Antibody contacts on an acidic helical surface of UPF0342 protein BK133_09445

The site considered here on UPF0342 protein BK133_09445 poses a problem of mixed chemistry. One largely helical stretch sets several carboxylates around an alanine and a methionine, while another presents alanine, asparagine and proline. An antibody must cover the small nonpolar patches without leaving the polar groups cut off from both water and bonding partners.

Target sequence: MNIHDKAYELAKALKESEEANLLKLAKEAAQADAEAKSMLDDFRERQAFLQQKMMAGEEPSAEDMEKMNKLYETISANPLIGKLLDAERRFAVVFEDVNRIISDVLKSIVD

Starting antibody variable domains: VH: EVTLKESGPALVKPTQTLTLTCTFSGFSLSTSGMSVGWIRQPPGKALEWLANIFWKGVTNYNPSLKNRLTISKDTSKNQVVLTMTNMDPVDTATYYCARRTNGIFLVWGQGTMVTVSS VL: DIQMTQSPSSLSASVGDRVTITCLASEDISNYLAWYQQKPGKAPKLLIYAADKLESGVPSRFSGSGSGTDYTLTISSLQPEDFATYYCQQAYTKPYTFGGGTKVEIK

Predicted structure:
């Protein structure tokens, strides 16, 4: 058995999953609408700014978190962005499940 | 308090270009997600969405009127301007501007009646 | 384009009556529906968004319901200030479209 071959099979299964397909369609729909794309791009830009701040060792302020929460509420009320966020959430669950399965192997070896 | 007010001519001749200005207060188009739209209502008839403009300058137009409409903003003056070319008597209506988000028209101006007649 | 069909086009009612107005979309709009009230000579006022969420400051006698293509505005006990024309509007996809209106008159 070749572990790398099985890893590629797993990657293919994730890519071909219903969750990945719905995510791809929702992303394409949101990007095709100028209003949705503009709001999503602004949200992602602010999200990336906070991530860089945290990587530089700074804690996000209460104001930073409040502004992000309000922006998230606004964009999630958009029909196209709402579908995209739901699809992202569902795919993240699948990915976490796969990671848990792999992590359990490590735990069984060390324990 | 959010307010909007439409201004422009009450009478326009056929084929002329209509220019309407929406002056607003209580919000800024520099705020993320903020948008202003235009809606019209012919006497005794249904409301019709015309156009909107977003805080970053993105515009959307009703496809049935796309070639006749232009929307722009002057953020420093809290103004949005709608231009509609080649006016016809069927364009007689009350024209409203409104603060909007996600397709919902939250706060409306009082409206301005525009009559298209020779 | 999504067509919005409102019924009835008009109705007469007395103060205290329960009033129901229907809005039908030509395709599924997934609860992205708003209701507006318009009094003569005045601009529309938002009452309900997302099919069933009451706008701030709107009396609780107003309620919205429905899903898919079928939506309803209910006034549980009609008040004198509620005599107006009511419009539904889909906020699902462009162009944003409105119903033809329902005029609520005093009996």
């Amino acid at each position: 058995m070749n572990i790398h071959d099985k890893a590629y099979e797993l990657a293919k299964a994730l890519k071909e999953s219903e969750e990945a397909n719905l995510l791809k369609l929702a992303k394409e729909a949101a990007q095709a609408d100028a209003e949705a794309k503009s709001m999503l791009d602004d949200f992602r830009e602010r999200q990336a700014f906070l991530q860089q701040k945290m990587m530089a060792g700074e804690e996000p302020s209460a104001e930073d978190m409040e502004k992000m929460n309000k922006l998230y509420e606004t964009i999630s009320a958009n029909p196209l962005i709402g579908k995209l966020l739901d699809a992202e959430r569902r795919f993240a669950v699948v990915f976490e499940d796969v990671n848990r399965i792999i992590s359990d192997v490590l735990k069984s070896i060390v324990d | 308090e959010v307010t909007l007010k439409e201004s422009g001519p009450a009478l326009v001749k056929p084929t002329q270009t209509l220019t309407l200005t929406c002056t607003f207060s209580g919000f800024s188009l520099s705020t993320s997600g903020m948008s202003v739209g235009w809606i019209r209502q012919p006497p005794g008839k249904a409301l019709e969405w015309l156009a909107n403009i977003f805080w970053k300058g993105v515009t959307n137009y009703n496809p049935s009127l796309k070639n006749r409409l232009t929307i722009s903003k002057d953020t420093s003056k809290n103004q949005v301007v709608l231009t509609m070319t080649n006016m016809d008597p069927v364009d007689t209506a009350t024209y409203y501007c409104a603060r909007r988000t996600n397709g919902i028209f939250l706060v409306w101006g009082q409206g301005t009646m525009v009559t298209v007649s020779s | 384009d999504i067509q919005m069909t409102q019924s009835p086009s008009s109705l007469s009612a007395s103060v205290g009556d329960r009033v129901t107005i229907t809005c039908l979309a030509s395709e599924d709009i997934s609860n992205y529906l708003a209701w507006y009230q318009q009094k003569p000579g005045k601009a529309p006022k938002l009452l309900i968004y997302a099919a069933d969420k009451l706008e701030s400051g709107v009396p609780s006698r107003f309620s919205g319901s429905g899903s898919g293509t079928d939506y309803t505005l209910t006034i549980s006990s009609l008040q004198p200030e509620d005599f107006a024309t009511y419009y539904c509007q889909q906020a699902y996809t462009k162009p944003y479209t409105f119903g033809g209106g329902t005029k609520v008159e005093i009996k």

All structures and binding effects described here are predicted by computation, and none is measured. The prefixes H: and L: mark the antibody's heavy and light chains, and unprefixed residues belong to the target. Numbering is sequential along each chain. Each step changes the parent sequence, meaning the best design so far.

The first step is H:V58G, in CDR-H2, where the valine rests against target Ala34. If tested, this variant should come out far ahead of the parent sequence, and the change is kept. Glycine only grazes Ala34, but H:Phe54 now packs there, H:Trp55 hydrogen-bonds to Asp42 and H:Lys56 meets Ser38, while L:Lys94 loses a salt bridge to Glu35. Removing the branched side chain may let the loop settle closer to the helix.

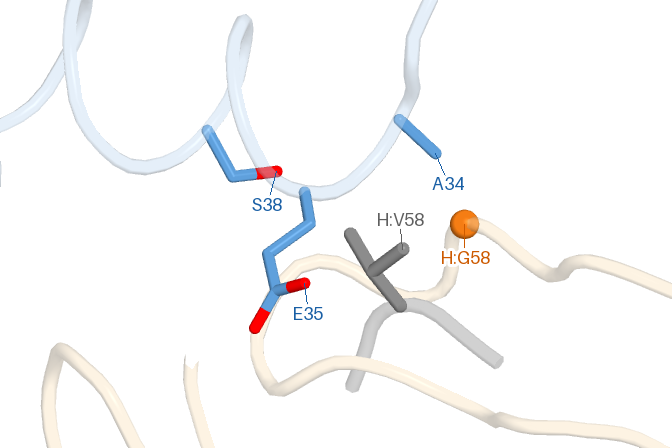
H:V58G beside target Ala34, Glu35 and Ser38, with the old side chain in gray, the new residue in orange and the target in blue. The close-ups each come from a single predicted structure, whose polar contacts are dashed; a bond that most other predictions lack is treated as absent in the text.

In CDR-L1, L:Y32W replaces a tyrosine lying against Ala77, Asn78 and Pro79. With tryptophan in place, the antibody is predicted to bind much worse. No reliable bound arrangement emerges, so the explanation is tentative: the larger ring may not fit this turn in the target.

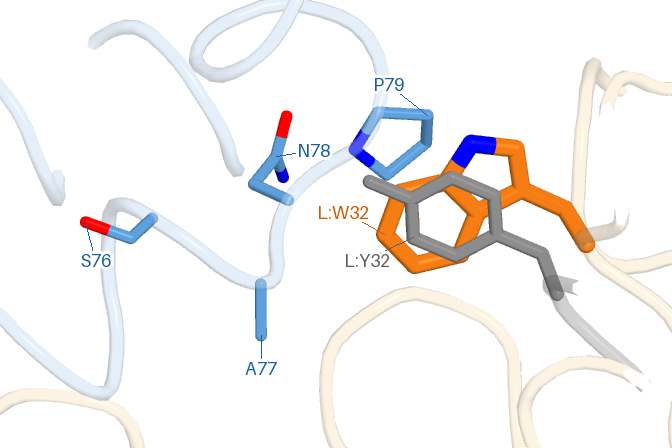
L:Y32W beside target Ala77, Asn78 and Pro79.

H:N102F alters CDR-H3. The asparagine touches Met39, Ala77 and Asn78, hydrogen-bonds to Asn78 and the Thr74 backbone, and makes a backbone hydrogen bond to Glu35. Per the model, the change probably lowers affinity sharply. The complex cannot be placed with confidence, but a phenyl ring could not reproduce the amide's hydrogen bonding.

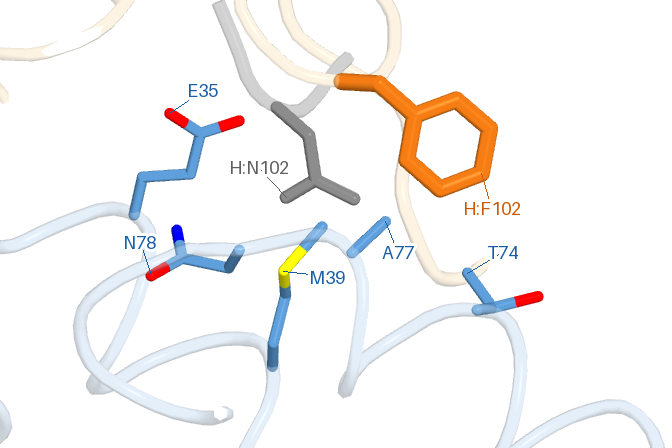
H:N102F among target Glu35, Met39, Thr74, Ala77 and Asn78.

H:S32N lengthens a CDR-H1 serine that hydrogen-bonds to Asp42. Should this change be made, recognition is expected to deteriorate severely. The modelled geometry is too uncertain to read. Asparagine can also donate a hydrogen bond, so its extra reach may be the difficulty.

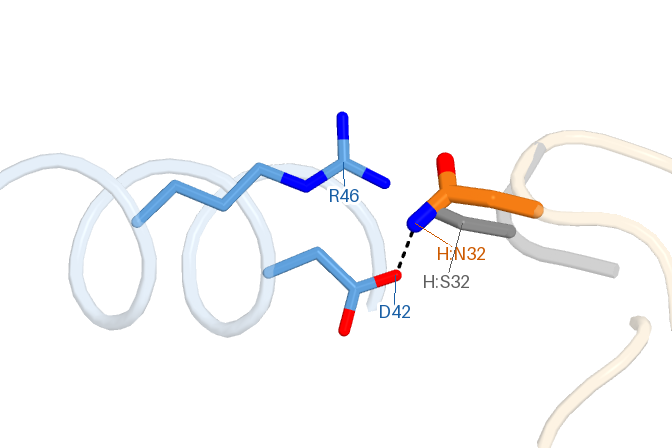
H:S32N near target Asp42 and Arg46.

H:W55Y exchanges aromatics in CDR-H2, where tryptophan covers Ser38, Met39 and Asp42 and hydrogen-bonds to that aspartate. By the model's reckoning, the variant is a weaker binder than the parent sequence. Tyrosine keeps the Asp42 bond and adds bonds to the backbone of Ser38 and Met39, but no longer packs against Met39. The added polar contacts apparently do not repay the lost nonpolar cover.

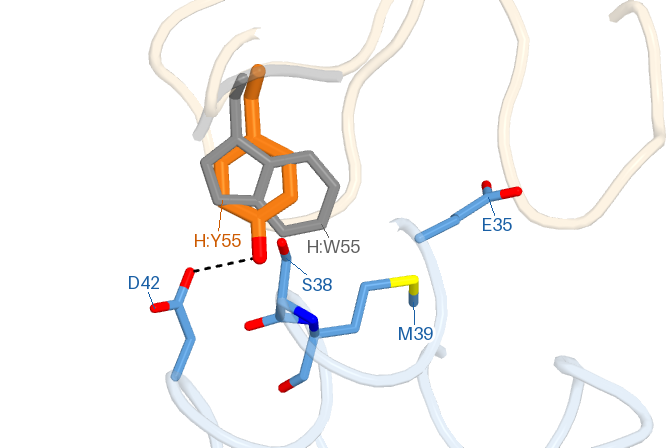
H:W55Y beside target Ser38, Met39 and Asp42.

L:T93G removes a CDR-L3 side chain that has no lasting contact with the target. In a test, the variant should fall behind the parent sequence. Glycine makes no lasting contact either, so contacts do not explain the prediction. A more flexible loop is one possibility.

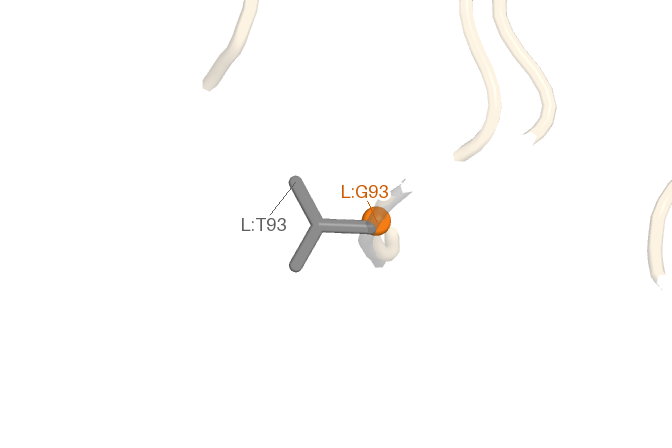
L:T93G, with no target residue near enough to show.

In the same loop, L:A91Y enlarges an alanine that just brushes Pro79. With tyrosine in place, the modelled antibody plausibly binds better, and the change is carried forward. Tyrosine also only brushes Pro79, but H:Asn60 gains hydrogen bonds to Asp33 and the Ala34 backbone, and L:Tyr32 gains one to the Ala77 backbone. H:Asn102 gives up its contacts with Glu35, Met39 and Thr74. The benefit seems indirect, perhaps a shift in how the antibody sits.

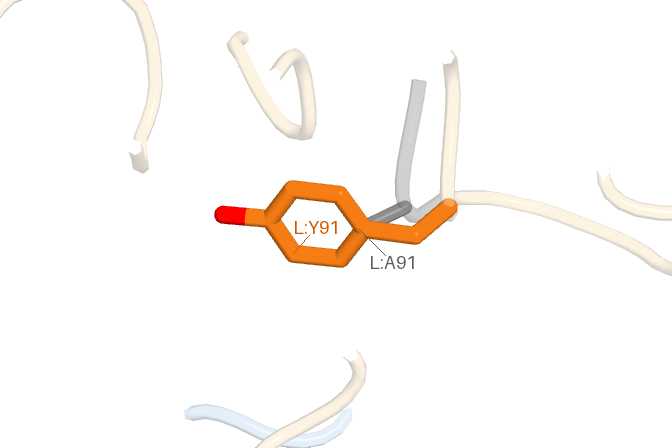
L:A91Y, with no target residue within drawing distance.

L:Y91F takes the hydroxyl off that tyrosine at the fringe of Pro79. The model suggests that this lowers affinity. Phenylalanine is just as marginal a contact, and L:Tyr32 gains packing against Asn78. The hydroxyl appears to matter, although the target contacts do not show why.

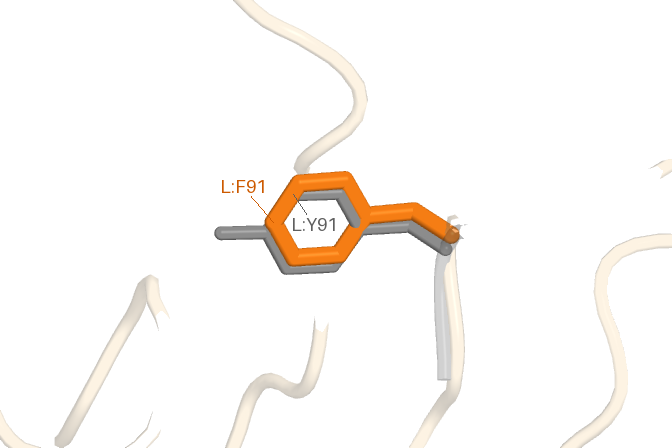
L:Y91F, with no target residue close enough to appear.

H:W55L puts leucine in place of the tryptophan spanning Ser38, Met39 and Asp42. If this change is made, predicted recognition deteriorates greatly, and no dependable complex results. Leucine offers less surface and no side-chain donor for Asp42. Taken with the tyrosine variant, this suggests that both the breadth and the hydrogen bond of the indole count.

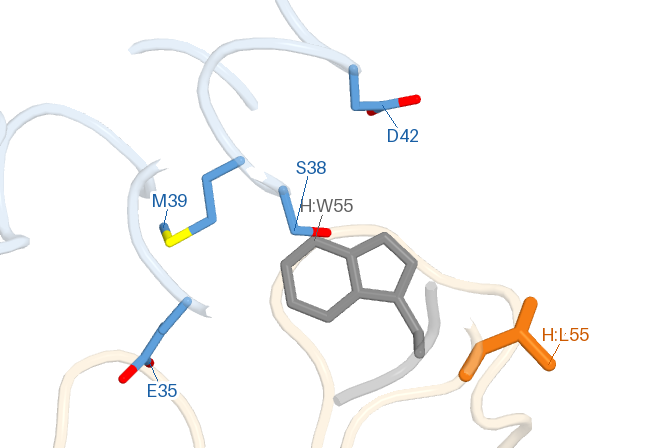
H:W55L beside target Ser38, Met39 and Asp42.

L:Y91W substitutes a larger ring for the tyrosine that skims Pro79. The variant is computed to be a weaker binder than the parent sequence. Tryptophan does pack against Pro79, and H:Asn102 gains contacts with Glu35 and Asn78, but the H:Asn60 and L:Tyr32 hydrogen bonds that came with tyrosine disappear. Direct contact here may cost a better arrangement elsewhere.

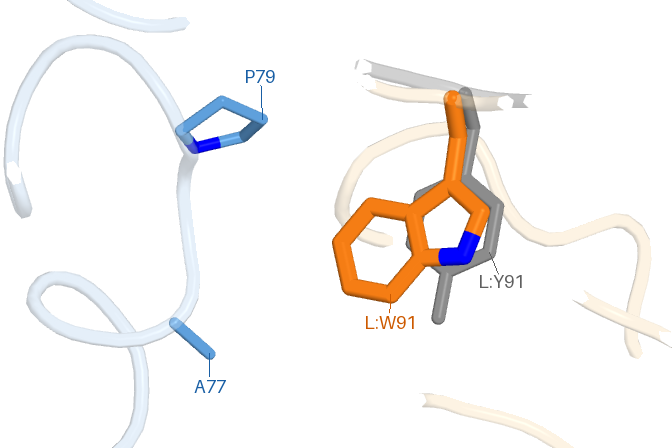
L:Y91W near target Ala77 and Pro79.

L:K94Y replaces the CDR-L3 lysine that forms a salt bridge with Asp33. If tested, it is expected to finish far behind the parent sequence. Its contacts cannot be assigned reliably, but a neutral ring would presumably leave that carboxylate without its countercharge.

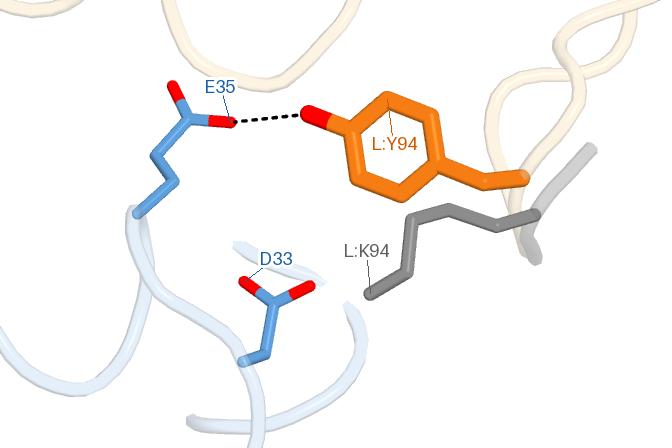
L:K94Y beside target Asp33 and Glu35.

H:F54W enlarges the CDR-H2 phenylalanine lying over Ala34 and Glu35. With this change in place, predicted binding is much worse, and the model settles on no convincing complex. The space against the helix may be too tight for a fused ring system.

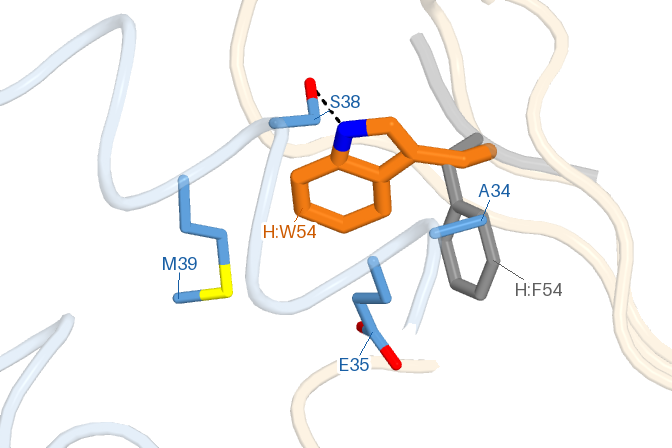
H:F54W near target Ala34, Glu35, Ser38 and Met39.

H:N60S shortens the CDR-H2 asparagine that hydrogen-bonds to Asp33 and the Ala34 backbone. According to the model, affinity probably drops steeply. The bound geometry is uncertain, but serine may be too short to reach the same partners.

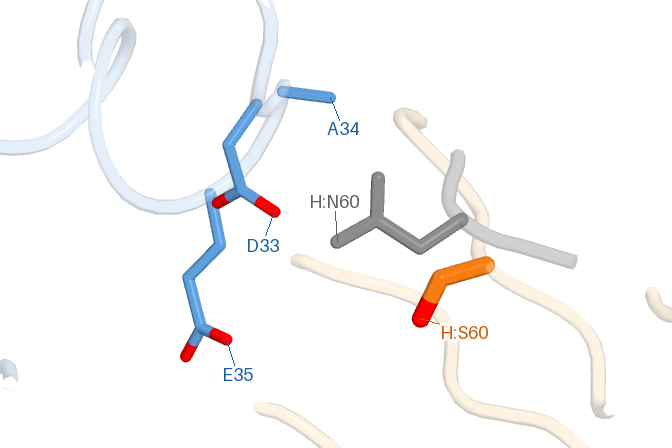
H:N60S beside target Asp33, Ala34 and Glu35.

H:R100T replaces the CDR-H3 arginine that forms a salt bridge with Glu35. Should it be made, recognition is predicted to improve, and the change joins the parent sequence. Threonine has no persistent target contact, but H:Asn102 regains its backbone bond to Glu35 and both bonds to and packs against Asn78. Lost are the H:Asn60 bond to Ala34, the L:Tyr32 bond to Ala77 and the packing of L:Tyr92 against Pro79. A smaller residue may let CDR-H3 seat better, and a salt bridge does not always repay the cost of stripping water from its charges.

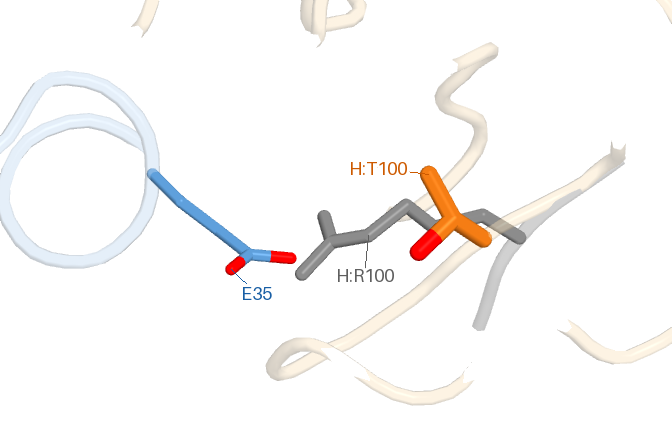
H:R100T near target Glu35.

H:N102Y replaces the asparagine now engaging Glu35 and Asn78. By the model's estimate, this variant is a far weaker binder than the parent sequence. Tyrosine keeps the backbone bond to Glu35, bonds to the Thr74 backbone and lies against Met39, Thr74, Ala77 and Asn78, but loses the hydrogen bond to Asn78. As with phenylalanine, a bulky ring seems a poor substitute for the compact amide, however much it touches.

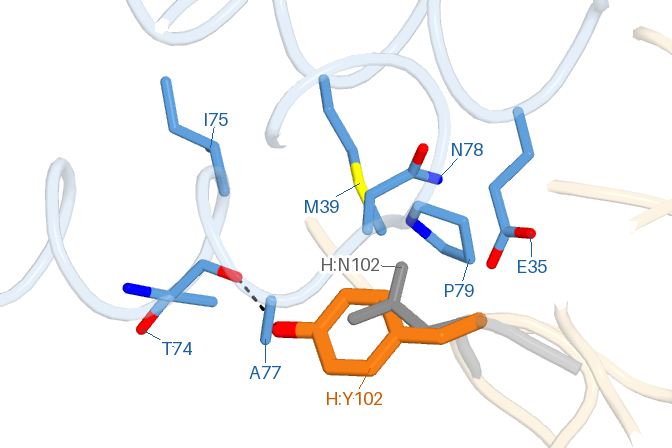
H:N102Y among target Glu35, Met39, Thr74, Ala77 and Asn78.

The best design overall carries H:V58G, L:A91Y and H:R100T. It is predicted to bind far better than the starting antibody, with moderate confidence in the modelled interface.

Its sequence is: VH: EVTLKESGPALVKPTQTLTLTCTFSGFSLSTSGMSVGWIRQPPGKALEWLANIFWKGGTNYNPSLKNRLTISKDTSKNQVVLTMTNMDPVDTATYYCARTTNGIFLVWGQGTMVTVSS VL: DIQMTQSPSSLSASVGDRVTITCLASEDISNYLAWYQQKPGKAPKLLIYAADKLESGVPSRFSGSGSGTDYTLTISSLQPEDFATYYCQQYYTKPYTFGGGTKVEIK

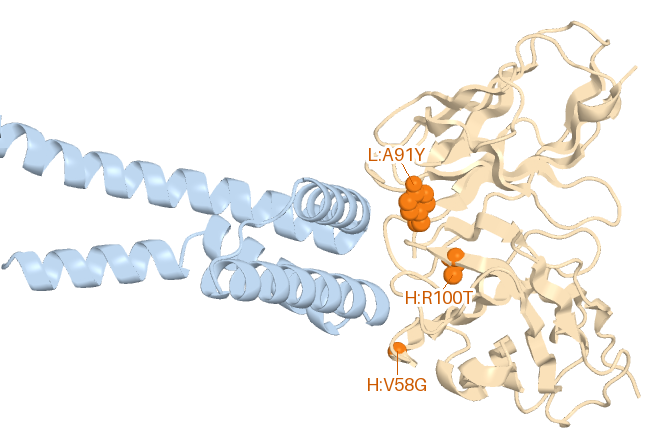
The whole final complex, with the target pale blue, the antibody pale orange and the side chains that differ from the start as orange spheres.

Along this target's acidic stretch, the predictions favor well-placed donors and positive charges: H:Asn60 and L:Lys94 at Asp33, and a short H:Ser32 at Asp42. H:Lys56 also pairs with Asp42 and Glu45 in the final model, though no step tests it. Nonpolar cover comes from the single ring of H:Phe54 over Ala34 and Glu35 and the indole of H:Trp55 over Ser38, Met39 and Asp42. On the other stretch, the favored partners are the small amide of H:Asn102 at Asn78 and L:Tyr32 at Pro79, with the untested L:Tyr92 against Lys83.

Around these contacts, the predictions prefer H:Gly58, H:Thr100, L:Tyr91 and L:Thr93, which scarcely meet the target and probably help position the loops. They disfavor enlarging the fitted rings or the serine, putting an aromatic in place of H:Asn102 or L:Lys94, and shrinking H:Trp55 or H:Asn60. An added contact or salt bridge is best judged by what happens to the rest of the interface.